Mutational analysis of a minibinder against a TetR family regulator

The target was a TetR family transcriptional regulator from Actinomycetes.

Target sequence: MREDTRTRIQEIALRLFTEQGYEATSLREIAEELGVTKAALYYHFKTKDDIVASLVEQRLTELDELLEWVRSRPRSPETRRELVERYADNIRATRHLGIARFLERNQTALRDHPTLIKIRERMMQLTSEISEPGAPPAERISHSLALFALHAGKWLMKEGELSEEEIHKASLEVAYRLLER

Starting binder sequence: SYFYFPIQNILDFINKILKELEEKLKEAEKSGDDEKIKKIKKEIKEVKEAKKVLEKLKKIAANQ

A model of the two together, with the target as the first chain:
């Protein structure tokens, strides 16, 4: 019951945040839409920021684990390739397409959100770990674009035109080529 | 969609590279190493061109 209510709050909040804006949505509106009291909602989440944190916490955890892993490895072409593969698997495993759309549409309102700041910091650190220290700027940019290519696959294909597996495979191929430059 | 968030991460990384190159340029100017100065200025120009392309992509993604 409480896990079901918590998940329902997250789903309603995500929809309202995406449709009418993060700033324009109140906890009271979420409770009303769900059919619960404000007190029942408050039991699960104290603020809108807490709801957002809960929606993206898995992403932050995945990035922290990936950073720990890459830092435990020698800086090498083999490590860069495996990093890209692990990152691609993380993106593919996510069921949070709606979360991605929410974040994209609310970037300005969420710029100072503590958990999203951490996610951006982790992304910057991960990008810095790909290249060898002192690598030429063009090589560092090419390697950073390998991570970007993994995100772009879904955007570049029409819905239903390619399977998830086909998009994953194509995106990895592009990423590998960017690592070779 | 998902596309926009990674573009900003790359732009932030590019700005980090530009900051590093600007510092290296200051050092090369102090030493008077003309070949290094030319190389660094060329690298800065190339990185700035890449930045312009990504800024345009960011605008396109934001309008979807």
């Amino acid at each position: 019951m409480r896990e079901d209510t918590r998940t329902r709050i997250q789903e309603i909040a995500l929809r309202l945040f995406t449709e009418q804006g993060y700033e324009a949505t109140s906890l009271r509106e979420i409770a009303e839409e769900l059919g619960v009291t404000k007190a029942a909602l408050y039991y699960h989440f104290k603020t809108k920021d807490d709801i957002v944190a809960s929606l993206v916490e898995q992403r932050l955890t995945e990035l922290d684990e990936l950073l720990e892993w890459v830092r435990s490895r020698p800086r090498s072409p083999e490590t860069r390739r495996e990093l890209v593969e692990r990152y691609a698997d993380n993106i593919r495993a996510t069921r949070h397409l709606g979360i991605a759309r929410f974040l994209e549409r609310n970037q300005t309102a969420l710029r100072d959100h503590p958990t999203l700041i951490k996610i951006r910091e982790r992304m910057m650190q991960l990008t810095s770990e790909i290249s060898e220290p002192g690598a030429p700027p063009a090589e560092r940019i090419s390697h950073s674009l390998a991570l970007f290519a993994l995100h772009a696959g879904k955007w570049l294909m029409k819905e239903g035109e390619l399977s998830e597996e086909e998009i994953h495979k194509a995106s990895l191929e592009v990423a590998y080529r960017l690592l070779e430059r | 969609s998902y596309f926009y968030f990674p573009i900003q991460n790359i732009l932030d990384f590019i700005n980090k590279i530009l900051k590093e190159l600007e510092e290296k340029l200051k050092e090369a100017e102090k030493s008077g190493d003309d070949e290094k100065i030319k190389k660094i200025k060329k690298e800065i120009k190339e990185v700035k061109e890449a930045k312009k392309v990504l800024e345009k992509l960011k605008k396109i993604a934001a309008n979807q």

All structures and effects on binding were computed rather than measured.

The first candidate, Y2F/I10Q, was predicted to bind more tightly than the starting design, which could not be placed reliably on the target. Binder Phe2, in the N-terminal loop, lay against target Glu104, while Gln10 in helix 1 contacted target Leu145 and hydrogen-bonded to Ser144, as an isoleucine side chain cannot. Neither mutation could be credited alone, and the candidate became the incumbent.

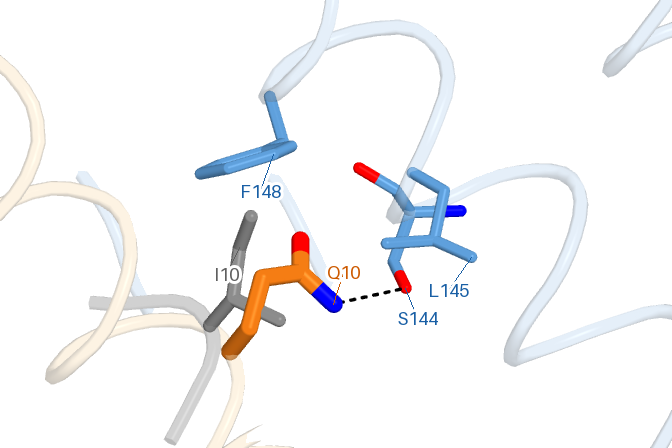
I10Q, with the old side chain in gray, the new in orange, and target Ser144, Leu145 and Phe148 in blue. In every panel, a dashed line is a polar contact in that particular model; a bond that most other predictions lack is treated as absent in the text.

With F2A/Q10R, the binder was expected to grip more loosely than the incumbent, and the pair was discarded. Its position became uncertain. Removing the ring beside target Glu104, or putting a long, charged side chain at target Ser144 and Leu145, may have been responsible.

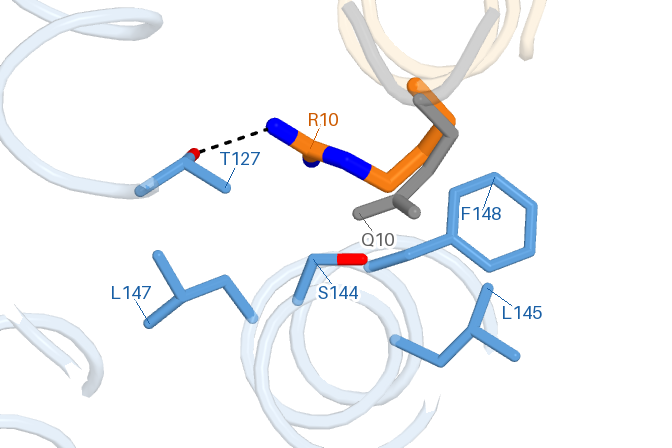
Q10R near target Ser144, Leu145 and Phe148.

D12E/F13Y/L21F/E43A gave a predicted loss of affinity and was rejected. In the incumbent, Asp12 touched target Met124, Phe13 lay among target Met124, Thr127, Ser128, Arg140 and Ser144, and binder Leu21 and Glu43 met target Pro137. The candidate yielded no dependable complex, so contacts could not identify the cause.

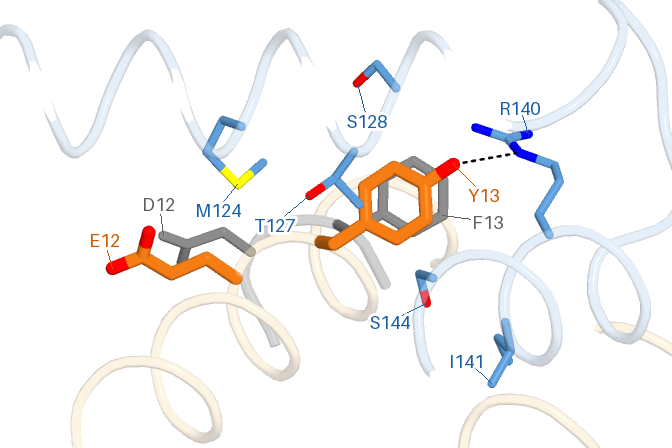
F13Y and D12E near target Met124, Thr127, Arg140 and Ser144.

With K59A in place, the modelled binder bound about as before. Neither lysine nor alanine at this helix 2 position made a persistent target contact, consistent with a site outside the interface. Lys59 was retained.

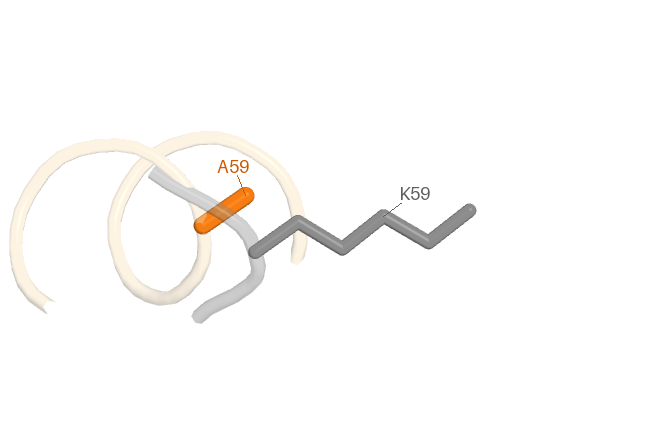
K59A, with no target residue close enough to draw.

Modelling of N9D/D12E indicated impaired binding, and neither mutation was kept. Binder Asn9, in helix 1, had rested on target Met123 and hydrogen-bonded to Thr127 and the backbone of Met124, a residue that binder Asp12 also touched. Aspartate lacks the amide's hydrogen-bond donor, a plausible cause, although the candidate's placement was unresolved and the mutations were not separated.

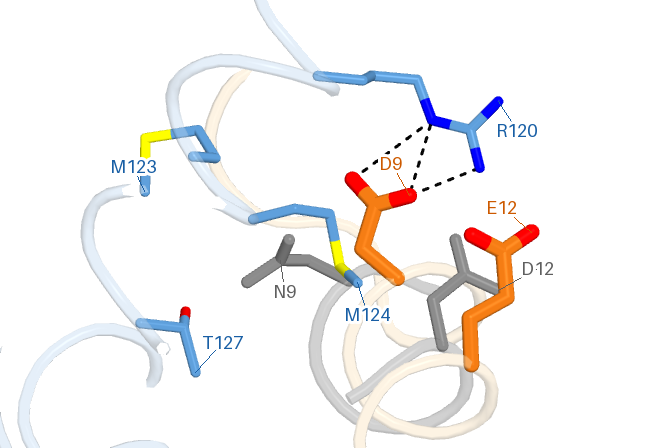
N9D and D12E near target Arg120, Met123, Met124 and Thr127.

A binder carrying F2W/D12I/I14A/V47A was predicted to underperform the incumbent by a wide margin and was dropped. No reliable binding mode emerged. The alanines shortened binder Ile14 and Val47, which had reached target Ile141 from separate helices, while the other mutations altered side chains that had met target Glu104 and Met124. Lost hydrophobic packing was one possible explanation.

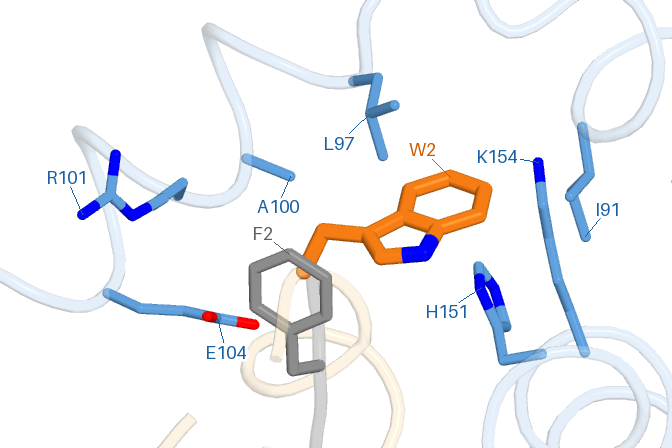
F2W near target Ala100, Arg101, Glu104 and His151.

The Y4K candidate was expected to bind about as well as the incumbent. Binder Tyr4, early in helix 1, had leaned on target Gln107, whereas lysine only grazed Glu104 and Gln107. The ring's packing thus appeared to contribute little. The incumbent was unchanged.

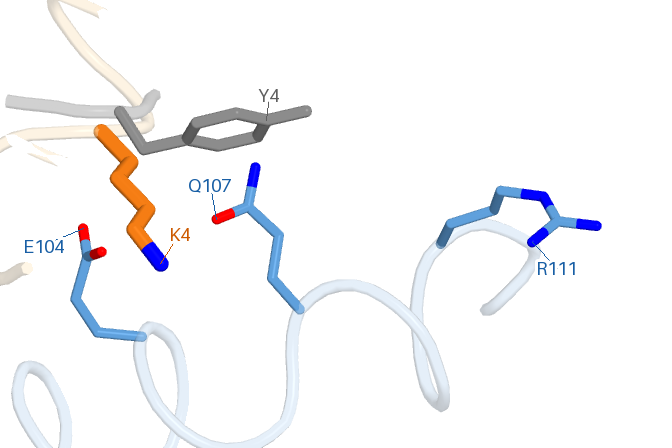
Y4K near target Glu104, Gln107 and Arg111.

Once F13Y was made alone, the predicted grip tightened, giving a new incumbent. Binder Tyr13 preserved the packing against target Met124, Thr127, Ser128, Arg140 and Ser144 and added a hydrogen bond to Arg140. The hydroxyl presumably suited this partly polar site well enough to outweigh a lost contact between binder Ile17 and target Ile141.

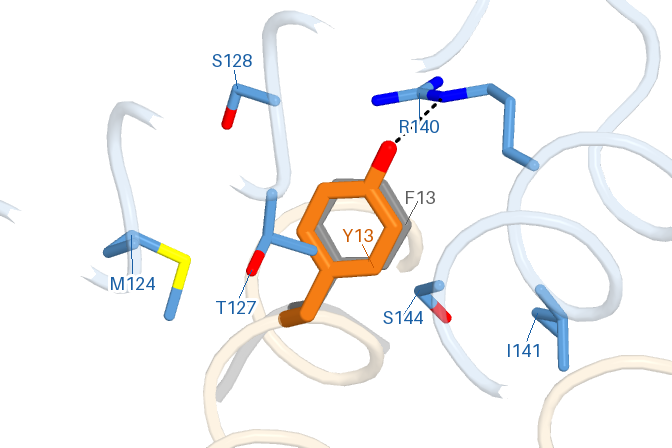
F13Y among target Met124, Thr127, Ser128, Arg140 and Ser144.

L21Q produced a computed gain in affinity and was carried forward. Both leucine and glutamine at this helix 1 position sat against target Pro137, so the contacts did not explain the improvement.

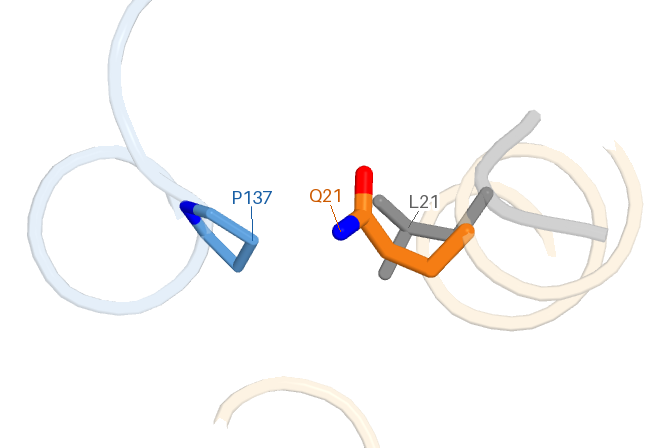
L21Q beside target Pro137.

With F3L/Y4F introduced, the modelled binder bound more tightly and became the incumbent. Binder Phe3 had contacted only target Trp155, whereas the smaller, branched leucine also reached His151 and Ala152. Binder Phe4 kept target Gln107 but lost Glu104, and binder Leu57 gained contact with target Phe148. A better fit at position 3 was plausible, but that mutation was not isolated.

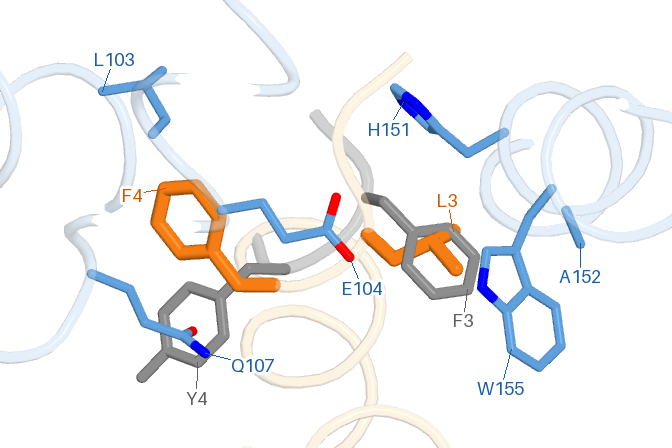
F3L and Y4F near target Glu104, Gln107, His151, Ala152 and Trp155.

Calculations for N9M/D12T indicated severely impaired binding, and the pair was rejected. Binder Met9 lay against target Met123 and Met124 but lacked the asparagine's hydrogen bonds to Thr127 and the Met124 backbone, and binder Leu57 left target Phe148. These losses apparently outweighed closer packing of binder Thr12 on target Met124 and new hydrogen bonds from binder Phe2 and Gln10 to target Glu104 and Ser144, respectively.

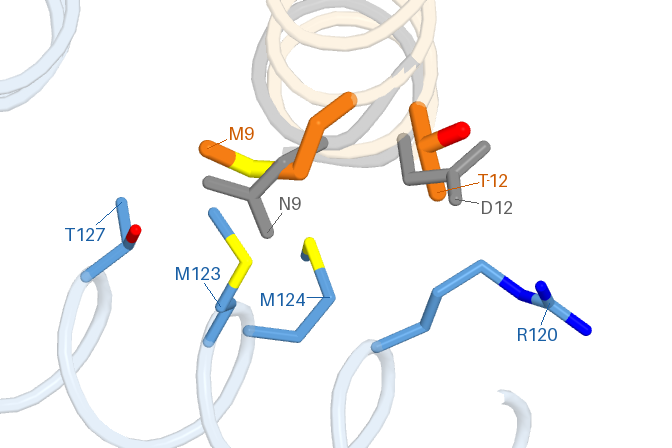
N9M and D12T near target Met123, Met124 and Thr127.

With F4Y/D12E/L54M/I60A included, the binder was predicted to outbind the incumbent, which it replaced. Binder Tyr4 regained target Glu104 and hydrogen-bonded to Gln107, and the longer binder Glu12 settled against target Met124, which aspartate had only brushed. In helix 2, flexible Met54 reached target Phe148 where leucine had made no lasting contact, while Ala60 gave up a marginal contact with target Trp155. Elsewhere, the binder's Phe2 backbone bonded to target Glu104, and binder Ala50 replaced Ile14 against target Ile141. Individual contributions were unresolved.

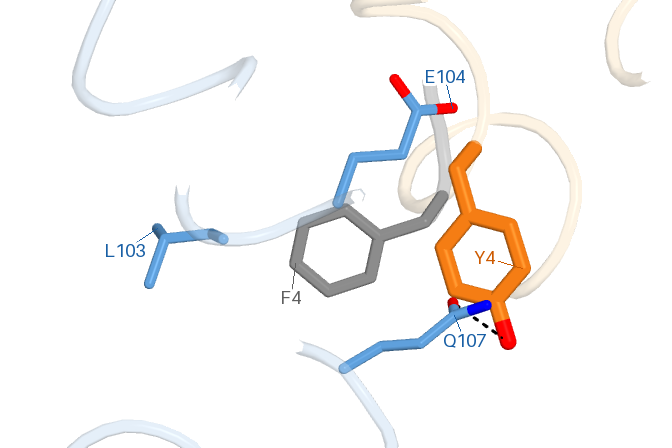
F4Y near target Leu103, Glu104 and Gln107.

The L3F/N9L/K16M/K30E candidate was expected to bind less tightly and was set aside. Binder Phe3 exchanged target His151 for Phe148, and position 30 stayed off the interface. Nonpolar Leu9 and Met16 in the binder forfeited hydrogen bonds to target Met124, Thr127 and Ser128, and binder Tyr13 lost its bond to target Arg140. Although packing also changed elsewhere, erosion of this polar network was a likely contributor.

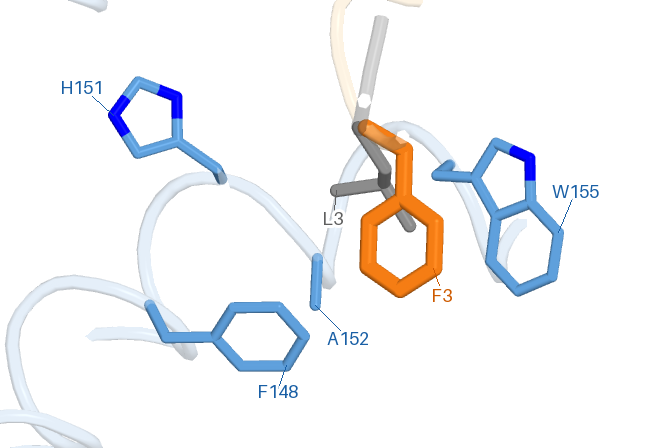
L3F near target Phe148, His151, Ala152 and Trp155.

After Y13K/K16Y/E20Q/V47A, the predicted grip was far looser, and the incumbent stood. Binder Lys13 merely skimmed target Ser128, replacing the tyrosine's extensive packing and hydrogen bond. The bond from binder Lys16 to target Ser128 and the salt bridge from binder Glu20 to target Arg140 disappeared, and binder Ala47 met target Pro137 instead of Ile141. The binder shifted, perhaps for want of these anchors, bringing its Phe2 against target Leu116, Ile119 and Arg120.

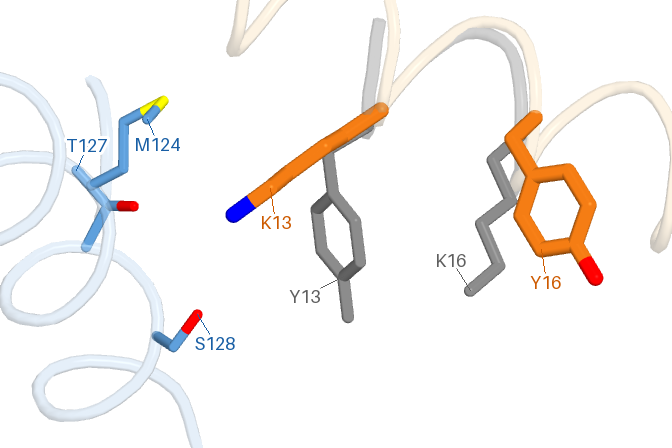
Y13K and K16Y near target Met124, Thr127 and Ser128, with the old binder overlaid on the new pose.

Y4F left predicted affinity about level, and Tyr4 was retained. Phenylalanine still lay against target Gln107 but lost the hydrogen bond to it and the Glu104 contact, while binder Val47 picked up target Pro137. The hydroxyl seemed dispensable, suggesting that the earlier gains involving position 4 owed more to the accompanying mutations.

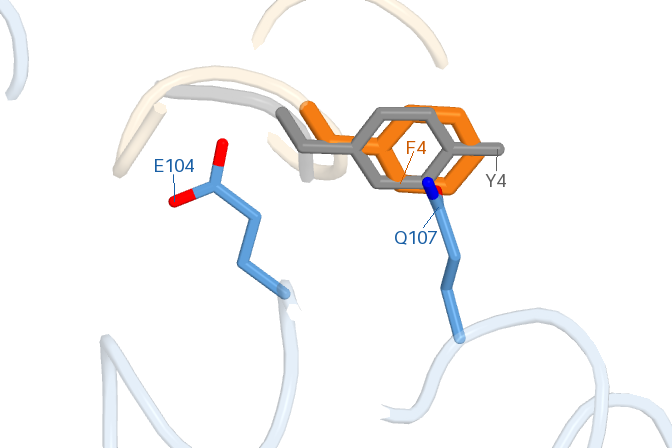
Y4F near target Glu104 and Gln107.

With S1Q, the modelled binder bound much as before, and the mutation was not adopted. Binder Ser1 had hydrogen-bonded through its backbone to target Glu104, whereas glutamine rested against that residue, apparently an even exchange.

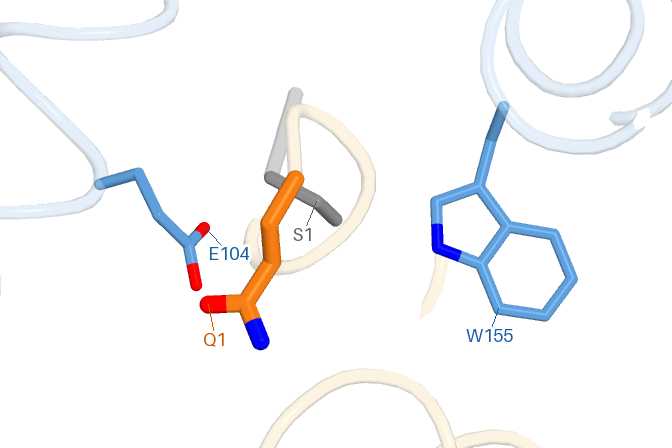
S1Q near target Glu104 and Trp155.

The best design overall carried Y2F/F3L/I10Q/D12E/F13Y/L21Q/L54M/I60A. It had a confidently modelled interface and was predicted to bind far better than the starting design.

Final binder sequence: SFLYFPIQNQLEYINKILKEQEEKLKEAEKSGDDEKIKKIKKEIKEVKEAKKVMEKLKKAAANQ

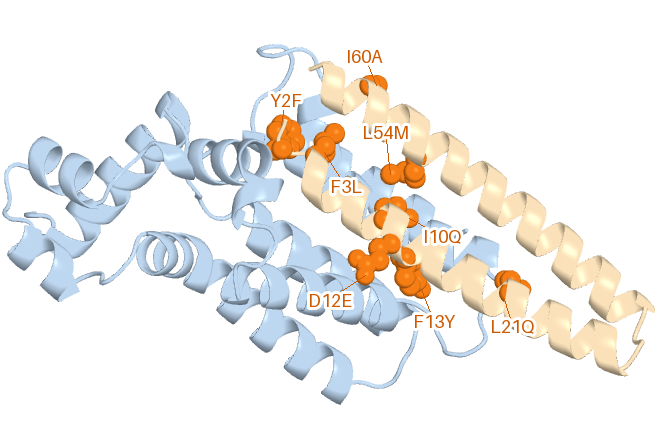
The final complex, with the target in pale blue, the binder in pale orange and side chains differing from the start as orange spheres.

Taken together, the predictions favored an interface carried by binder helix 1, with hydrogen-bonding side chains at its center. These were amides at position 9, for target Thr127 and the Met124 backbone, and position 10, for target Ser144; tyrosine at 13 and glutamate at 20, for target Arg140; and lysine at 16, for target Ser128. Only Tyr13 and Gln21, the latter beside target Pro137, improved the binder as single mutations, so the other preferences were inferred from combinations.

Around this center, the favored designs supplied hydrophobic side chains: Phe2 near target Glu104, Leu3 against target His151, Ala152 and Trp155, and, from helix 2, Val47 against target Ile141 and Met54 against target Phe148. Binder positions 1, 4 and 59 tolerated the substitutions tried. The predictions disfavored combinations that replaced binder Asn9 with an acidic or nonpolar residue, placed a positive charge at position 10 or 13, exchanged Phe2 for alanine or tryptophan, or shortened Val47 to alanine.